# Shaping a minibinder against a YceI family protein

The target is a bacterial YceI family protein.

Target sequence: MWQRFELDPGRSEVRVVAQSSLHPIEATAKSVTGSFVATINKNDEVELPRGREAAGSLRIESSEFHSGNPLLDRETRRRLDTRRHPTIEGVLTGATATAGGYLLRGEVTCMGVTREVRGEVRLEARDGTIALHGSHGFDIRDWGIKPPRLLALKVHPDVEVQLQAVAIEVDG

Starting binder sequence: MSEKAFDELMKIMEDYERENPEFENLPLEEQIEKIKEAVREKYPLNPDISKEDAKQFERELDQLL

Folding the sequences together gives this model.
């Protein structure tokens, strides 16, 4: 009944929106990978295992965030210490159904620091695949990340992280 | 540009900002020109920064405009 789904890196991305002293900053990491356990029921609804039986993972290359400004991107890589910490990893630890989808609980490791996070996702079955949309606010200082600064540009520590992904059922 | 060269160039910029408290009140274009001048003066004294690295850093500063 439960099946494994893998994110399609070509159709999966994380977008970070941050305010700054000048203008909003948007940075996107494409080629997000991961997997999770789910089923598509008789009504084409996506179901996740209950509570702590929820299983899944997410991986982002920390150097792959691109904002459109190469100097800001290099400063961001410095602030994320991407040489020592080349990946940002998430592990799903719980799921609770909501009216609009699921409230997920997980652990995100960034810069060697692991923090519990929560976020809502909407899951939609589409021709045997699962489309995922999620958004949640984070304070990057929880991971010890100092906000990027570049001349008059000072990025605020409160960021919105948006996941948009497509997952494909895998055999096995 | 290597990460070492980038770190040294960022240090030049950060030192300039620290040493010149009125800098933050300048328009962005003037901030960029002041940083370019500081880079040109200091990069030859630093074996970790090539001329090509300094020129690339200056082009990327211009992209903020």
């Amino acid at each position: 009944m439960w099946q494994r789904f893998e994110l399609d890196p070509g159709r999966s991305e994380v977008r970070v929106v941050a305010q700054s002293s000048l203008h909003p900053i948007e940075a996107t990491a494409k080629s997000v990978t991961g997997s999770f356990v789910a089923t598509i029921n008789k009504n084409d609804e996506v179901e996740l295992p209950r509570g702590r039986e929820a299983a899944g993972s997410l991986r982002i290359e920390s150097s792959e965030f691109h904002s459109g400004n190469p100097l800001l991107d290099r400063e961001t890589r410095r602030r994320l210490d991407t040489r020592r910490h080349p990946t940002i990893e998430g592990v799903l630890t719980g799921a609770t159904a909501t009216a609009g989808g699921y409230l997920l609980r997980g652990e995100v490791t960034c810069m060697g620091v692991t923090r519990e996070v929560r976020g809502e996702v909407r899951l939609e079955a589409r021709d045997g695949t699962i489309a995922l949309h999620g958004s949640h606010g984070f304070d990057i200082r929880d991971w010890g990340i100092k906000p990027p600064r570049l001349l008059a540009l000072k990025v605020h520590p409160d960021v919105e992280v948006q996941l948009q992904a497509v997952a494909i059922e895998v055999d096995g | 540009m290597s990460e070492k060269a980038f770190d040294e160039l960022m240090k030049i910029m950060e030192d300039y900002e620290r040493e010149n408290p009125e800098f933050e009140n300048l328009p962005l274009e003037e901030q960029i020109e002041k940083i370019k001048e500081a880079v040109r003066e200091k990069y030859p004294l630093n074996p970790d920064i090539s001329k090509e690295d300094a020129k690339q850093f200056e082009r990327e500063l211009d992209q903020l405009l």

Every structure and binding outcome here is a prediction drawn from a modelled interface, and none has been measured.

## The rim of the interface and the contacts with Leu71 and Leu151

Problem: The binder's Gln63, in helix 4, grazes the target's Asn69 and Pro70. What does Q63L do?

Solution: The change is predicted to be harmless, and the starting design remains the parent sequence. Leu63 rests against Pro70, while the binder's Glu60 loses its salt bridge to the target's Arg74. The gain and loss may offset each other, or both may be minor.

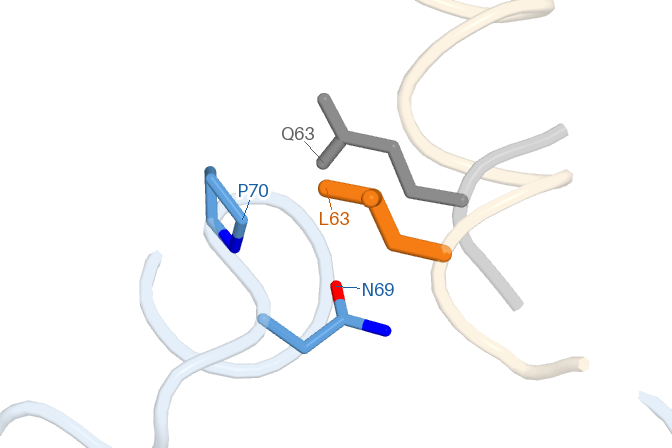
Q63L is shown near Asn69 and Pro70, with the old side chain gray, the new one orange and the target's residues blue. These views use one predicted model apiece and draw its polar contacts as dashes; the discussion ignores those that don't recur across predictions.

Problem: Glu3, early in the binder's helix 1, lightly touches the target's Arg83. How does E3V fare?

Solution: Computed binding goes down sharply, and the design has no reliable pose. Such a faint contact hardly explains this. Glutamate may help by stabilizing the start of the helix or by complementing the target's nearby arginines.

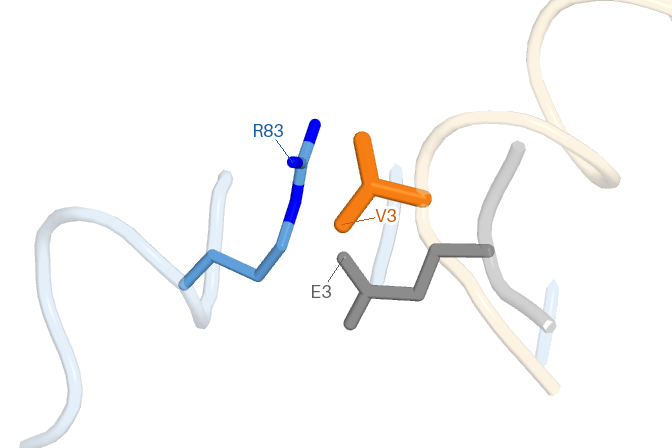
E3V is overlaid on the parent's pose, near the target's Arg83.

Problem: The binder's Ile35, in helix 3, lies against the target's Leu151, a loop residue. What follows from I35R?

Solution: The modelled interface deteriorates badly, leaving the binder's placement uncertain. Arginine probably brings too much length and charge into a nonpolar spot.

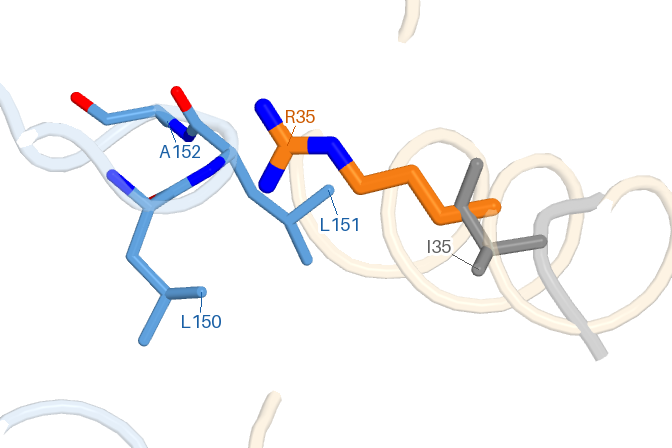
I35R is overlaid on the parent's pose, beside the target's Leu150, Leu151 and Ala152.

Problem: The binder's Glu3 brushes the target's Arg83, and its Ile32, in helix 3, brushes Leu151. What happens when E3Q and I32Y are combined?

Solution: This design is expected to be a weaker binder, and it has no dependable pose. One change removes a charge and the other adds a bulky ring, but this design cannot separate their effects.

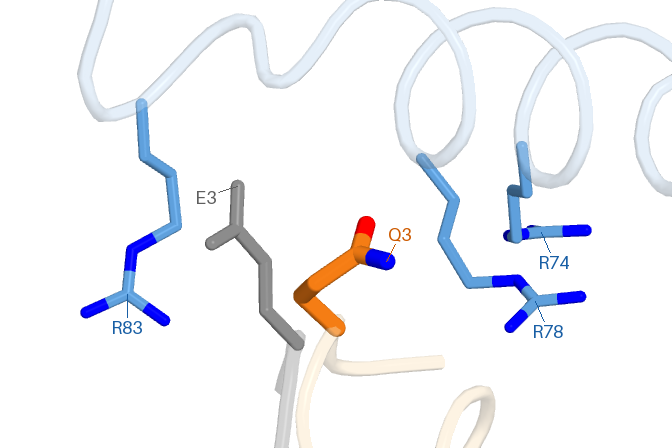
E3Q is shown with the target's Arg74, Arg78 and Arg83.

Problem: Phe57, in the binder's helix 4, presses on Leu71 in a helix of the target. What is the effect of adding a hydroxyl group with F57Y?

Solution: The change is predicted to be very damaging, and no convincing complex emerges. The hydroxyl may be crowded, or buried among hydrocarbon groups without a hydrogen-bonding partner.

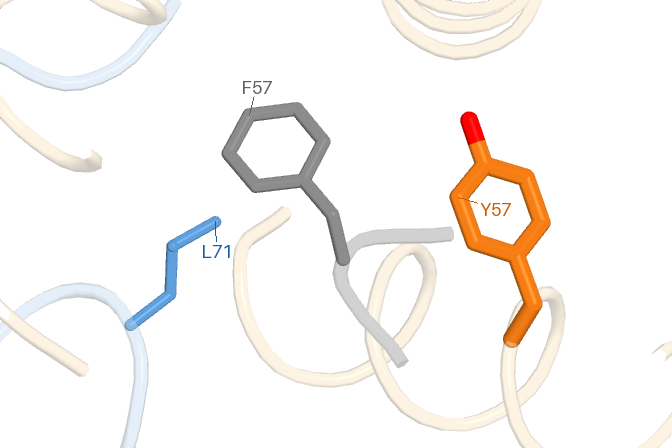
F57Y is overlaid on the parent's pose, next to the target's Leu71.

Problem: E3I replaces the binder's Glu3, at the fringe of the target's Arg83, with isoleucine. How does the model respond?

Solution: Computed binding goes down steeply, with no settled pose. Valine, glutamine and isoleucine all lack the negative charge, so its loss is a plausible common cause, although glutamine was tested only alongside another change.

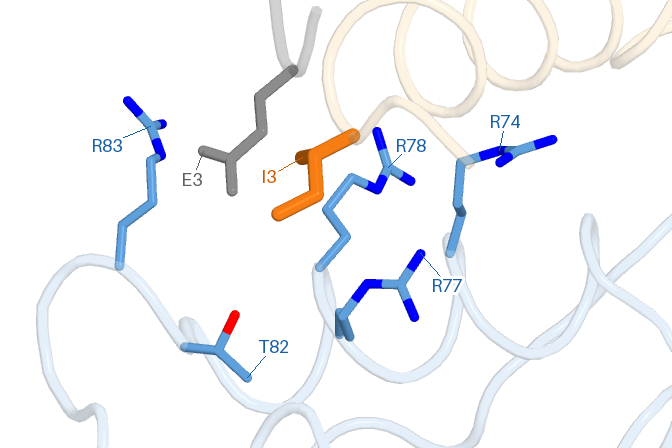
E3I is overlaid on the parent's pose, near the target's Arg74, Arg77, Arg78, Thr82 and Arg83.

Problem: Leu61, one helical turn beyond the binder's Phe57, also meets the target's Leu71. What does L61K do?

Solution: The change is predicted to be harmful, and the pose becomes unreliable. Lysine's charged tip prefers water, so it likely makes a poor neighbour for Leu71.

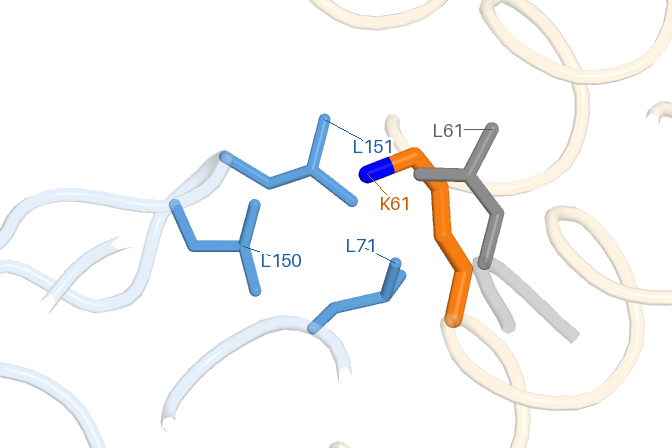
L61K is shown with the target's Leu71, Leu150 and Leu151.

Problem: The binder's Ile35 sits against the target's Leu151, and its Phe57 against Leu71. How do I35T and F57L fare together?

Solution: The pair is predicted to be tolerated, but with no gain it is not carried forward. Leu57 still nestles against Leu71, while Thr35 only skims Leu151. Position 57 apparently needs a nonpolar side chain more than a ring, and position 35 seems to accept a small, uncharged one.

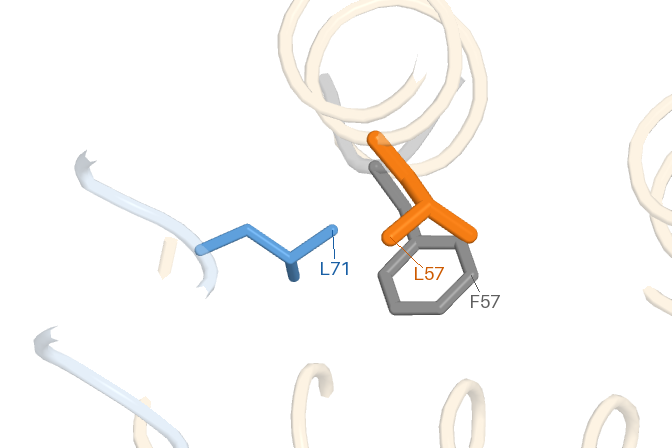
F57L is shown against the target's Leu71.

## Helix 3 and the binder residues facing the target's arginines

Problem: The binder's Ile32 makes only glancing contact with the target's Leu151. What comes of I32K?

Solution: A much weaker binder is expected, and the model finds no firm placement for it. The small target contact is an unlikely explanation. Ile32 may instead help hold the binder's own helices together.

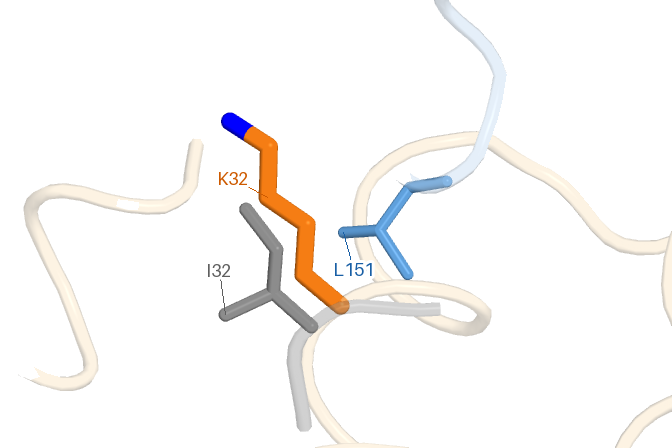
I32K is overlaid on the parent's pose, near the target's Leu151.

Problem: The binder's Ile32 grazes the target's Leu151, and its Gln56, in helix 4, grazes Arg74. What do I32Y and Q56E do together?

Solution: Computed binding stays about level, and the parent sequence is kept. Neither new residue touches the target steadily. Elsewhere, the binder's Glu60 gains a backbone hydrogen bond to Asn69, and its Leu64 gains one to His23 while also leaning on Asn69. The binder's Leu28 loses contact with Leu151, and the Glu60 salt bridge to Arg74 disappears.

Since Tyr32 is accommodated here, E3Q looks the likelier cause of the earlier pair's decline, though Q56E could be compensating.

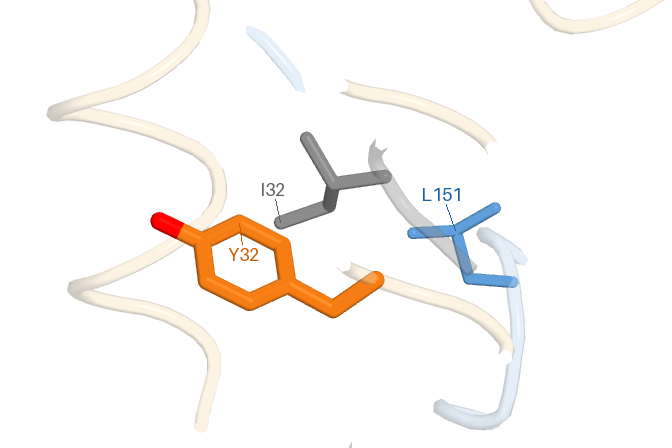
I32Y is shown near the target's Leu151.

Problem: I32Q puts a neutral amide in place of the binder's Ile32, at the edge of the target's Leu151. What is the result?

Solution: The change is predicted to be very harmful, and no trustworthy pose is found. Charge alone therefore cannot explain the lysine result. Isoleucine and tyrosine both offer a broad nonpolar surface, which the binder's fold may need here.

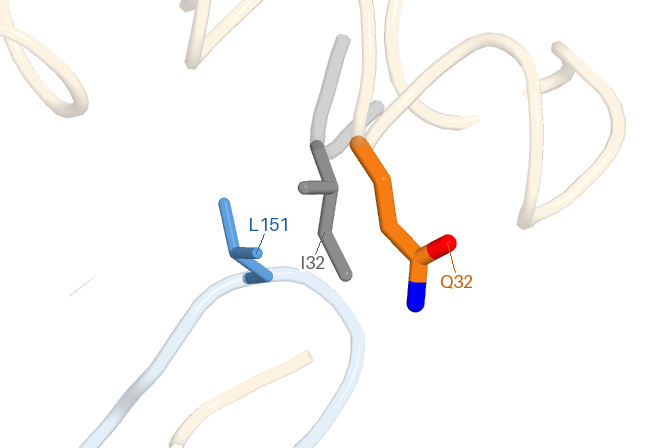
I32Q is overlaid on the parent's pose, near the target's Leu151.

Problem: Asp7, in the binder's helix 1, is in loose contact with the target's Arg78 and Arg83. How does D7S fare?

Solution: The modelled interface is about as good as before, and the change is not kept. Ser7 has no lasting target contact. The target's Arg74 loses its salt bridge with the binder's Glu60, but gains one with Glu3 and a backbone hydrogen bond with Met1. This arginine seems able to switch partners at little cost.

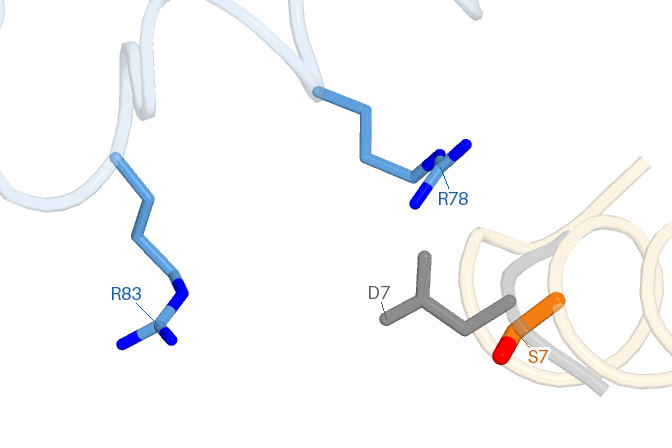
D7S is shown with the target's Arg78 and Arg83.

## The binder's terminal helices and the surface around Pro70

Problem: The binder's Glu17, in helix 1, just reaches the target's Leu151, and its Gln63 just reaches Asn69 and Pro70. What follows from E17Q with Q63G?

Solution: Computed binding goes up, and this design becomes the parent sequence. Gln17 still touches Leu151 only lightly, while Gly63 makes a backbone hydrogen bond to Asn69. Removing a charge beside a leucine may help, as may letting helix 4 approach more closely. Neither change was tested alone, so the credit belongs to the pair.

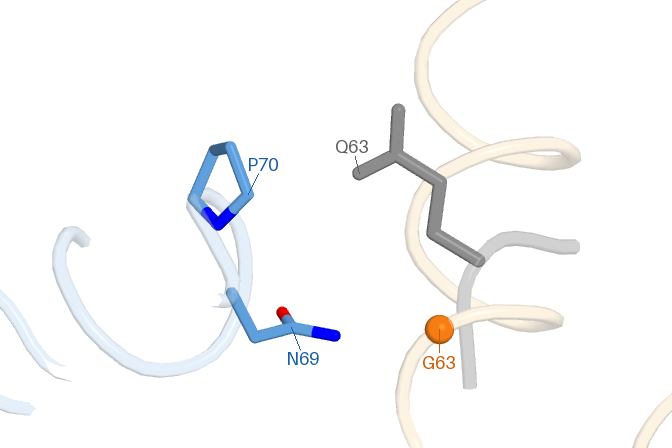
Q63G is shown beside the target's Asn69 and Pro70.

Problem: Ser2, in the loop leading into the binder's helix 1, has no regular contact with the target. What does S2Y do?

Solution: The change is predicted to be severely damaging, and the pose is left uncertain. The contacts do not explain this. Serine often caps the start of a helix, a job that tyrosine does poorly.

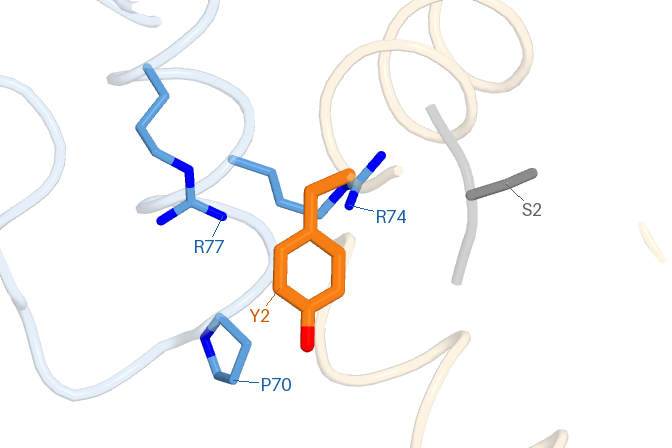
S2Y is overlaid on the parent's pose, near the target's Pro70, Arg74 and Arg77.

Problem: In the current parent sequence, the binder's Glu3 has no steady partner on the target. How does E3V fare in this setting?

Solution: Once more a far weaker binder is expected, with no reliable pose. With no persistent contact to lose, an indirect role for glutamate, in helix stability or longer-range attraction, seems more likely.

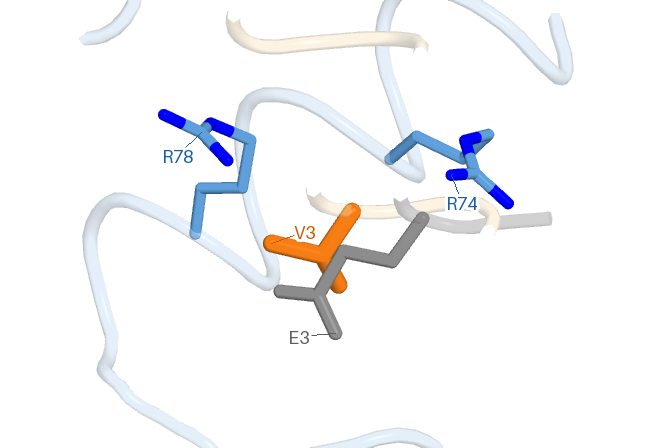
E3V is overlaid on the parent's pose, near the target's Arg74 and Arg78.

Problem: The binder's Glu60, in helix 4, now lies over the target's Pro70 and Leu71 and makes a backbone hydrogen bond to Asn69. What is the effect of E60M?

Solution: The modelled interface improves greatly, and E60M joins the parent sequence. Met60 keeps the same contacts, so the gain probably comes from covering a nonpolar patch without bringing a charge to it. The binder also gains a salt bridge from Asp7 to Arg74 and a backbone hydrogen bond from Leu65 to His23. The bond from Gly63 to Asn69 is lost, so the design evidently does not depend on it.

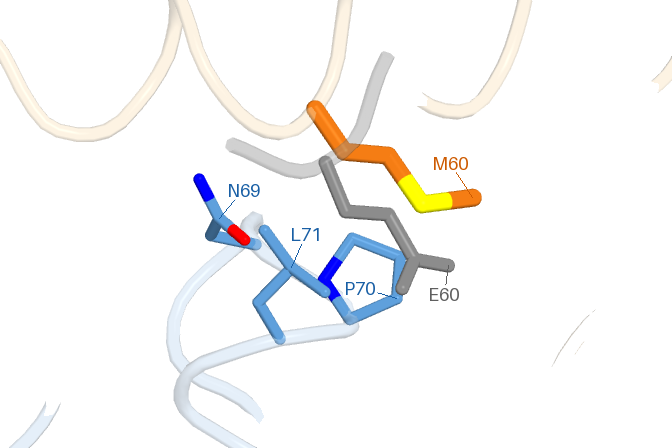
E60M is shown with the target's Asn69, Pro70 and Leu71.

Problem: Leu64, near the end of the binder's helix 4, rests on the target's Leu72 and Leu150 and makes a backbone hydrogen bond to His23. What happens with L64S?

Solution: Computed binding goes down a long way, and no clear pose remains. Serine could in principle keep a backbone bond, so the likely loss is the nonpolar bulk spanning the target's helix and loop.

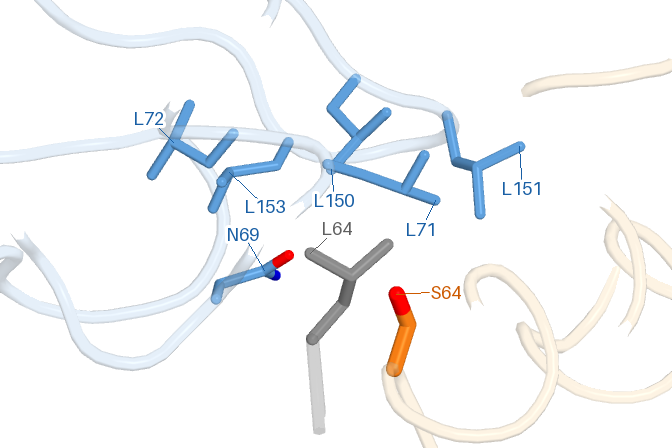
L64S is overlaid on the parent's pose, among the target's Asn69, Leu71, Leu72, Leu150, Leu151 and Leu153.

Problem: The binder's Met10, in helix 1, lies against the target's Arg74 in the current parent sequence. What does M10W do?

Solution: The change is predicted to be advantageous and is carried into the parent sequence. Trp10 keeps the contact with Arg74 and also reaches Leu71 and Leu150. Its broad ring probably fills the space between the target's helix and loop more fully, and aromatic faces pair well with arginine.

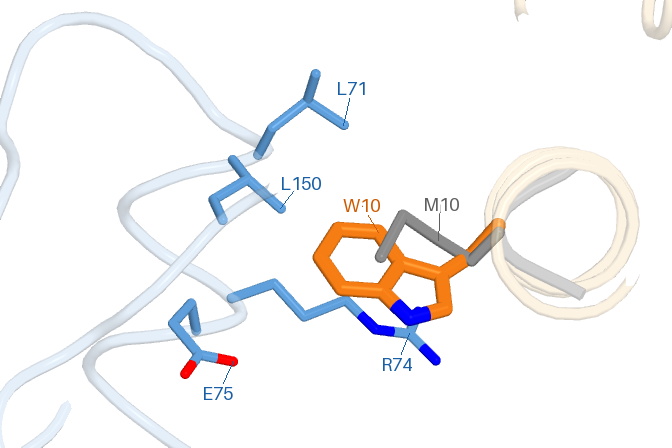
M10W is shown with the target's Leu71, Arg74, Glu75 and Leu150.

Problem: The binder's Asp7 forms a salt bridge with the target's Arg74, and its Leu61 touches Leu71. How do D7E and L61K fare together?

Solution: The modelled interface deteriorates markedly, and the binder has no dependable placement. L61K alone was predicted to be harmful in an earlier parent, making it the likelier cause. D7E keeps the charge but lengthens the side chain, and its own effect is unknown.

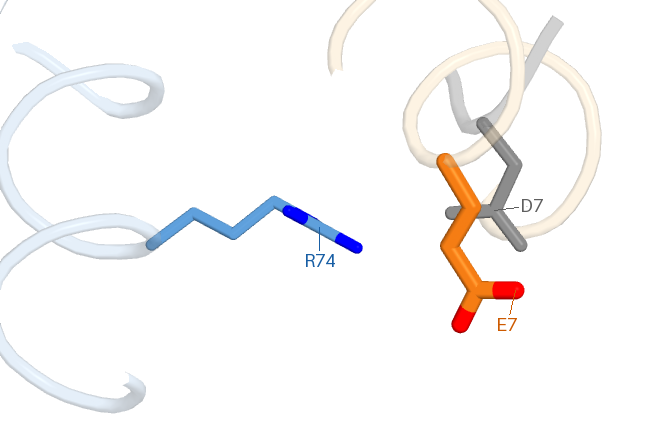
D7E is shown near the target's Arg74.

## What the target wants from a binder

The best design carries M10W, E17Q, E60M and Q63G, and is expected to be a much stronger binder than the starting design, with a confidently modelled interface.

Final binder sequence: MSEKAFDELWKIMEDYQRENPEFENLPLEEQIEKIKEAVREKYPLNPDISKEDAKQFERMLDGLL

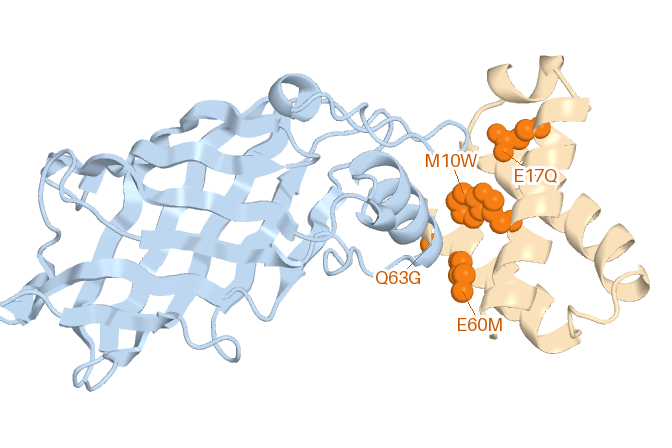
The whole final complex is shown with the target pale blue, the binder pale orange and the side chains that differ from the start as orange spheres.

The predictions favor nonpolar cover for the target's Pro70, Leu71 and Leu72. The binder's Phe6, Trp10, Phe57, Met60 and Leu61 surround Leu71, with methionine strongly preferred to glutamate at position 60. Links to the target's neighbouring loop also appear valuable: a large aromatic at position 10 joins Leu71 and Arg74 to Leu150, and a leucine at 64 joins Leu72 to Leu150. Further along that loop, Leu151 is held by the binder's Met13, Gln17, Phe23, Leu28 and Gln31.

Polar contacts line the edges. The binder's Gln31 hydrogen-bonds to the backbone of Ala152, Met60 and Leu64 make backbone hydrogen bonds to Asn69 and His23, and Asp7 pairs with Arg74, although that arginine's partner varies between designs. Gln17 and Gly63 are favored as a pair.

The predictions argue against a positive charge at binder positions 35 and 61, a hydroxyl on the ring at 57, and a small polar residue at 64. They also favor keeping Ser2, Glu3 and a largely nonpolar residue at 32, which touch the target little or not at all but may support the binder's own structure.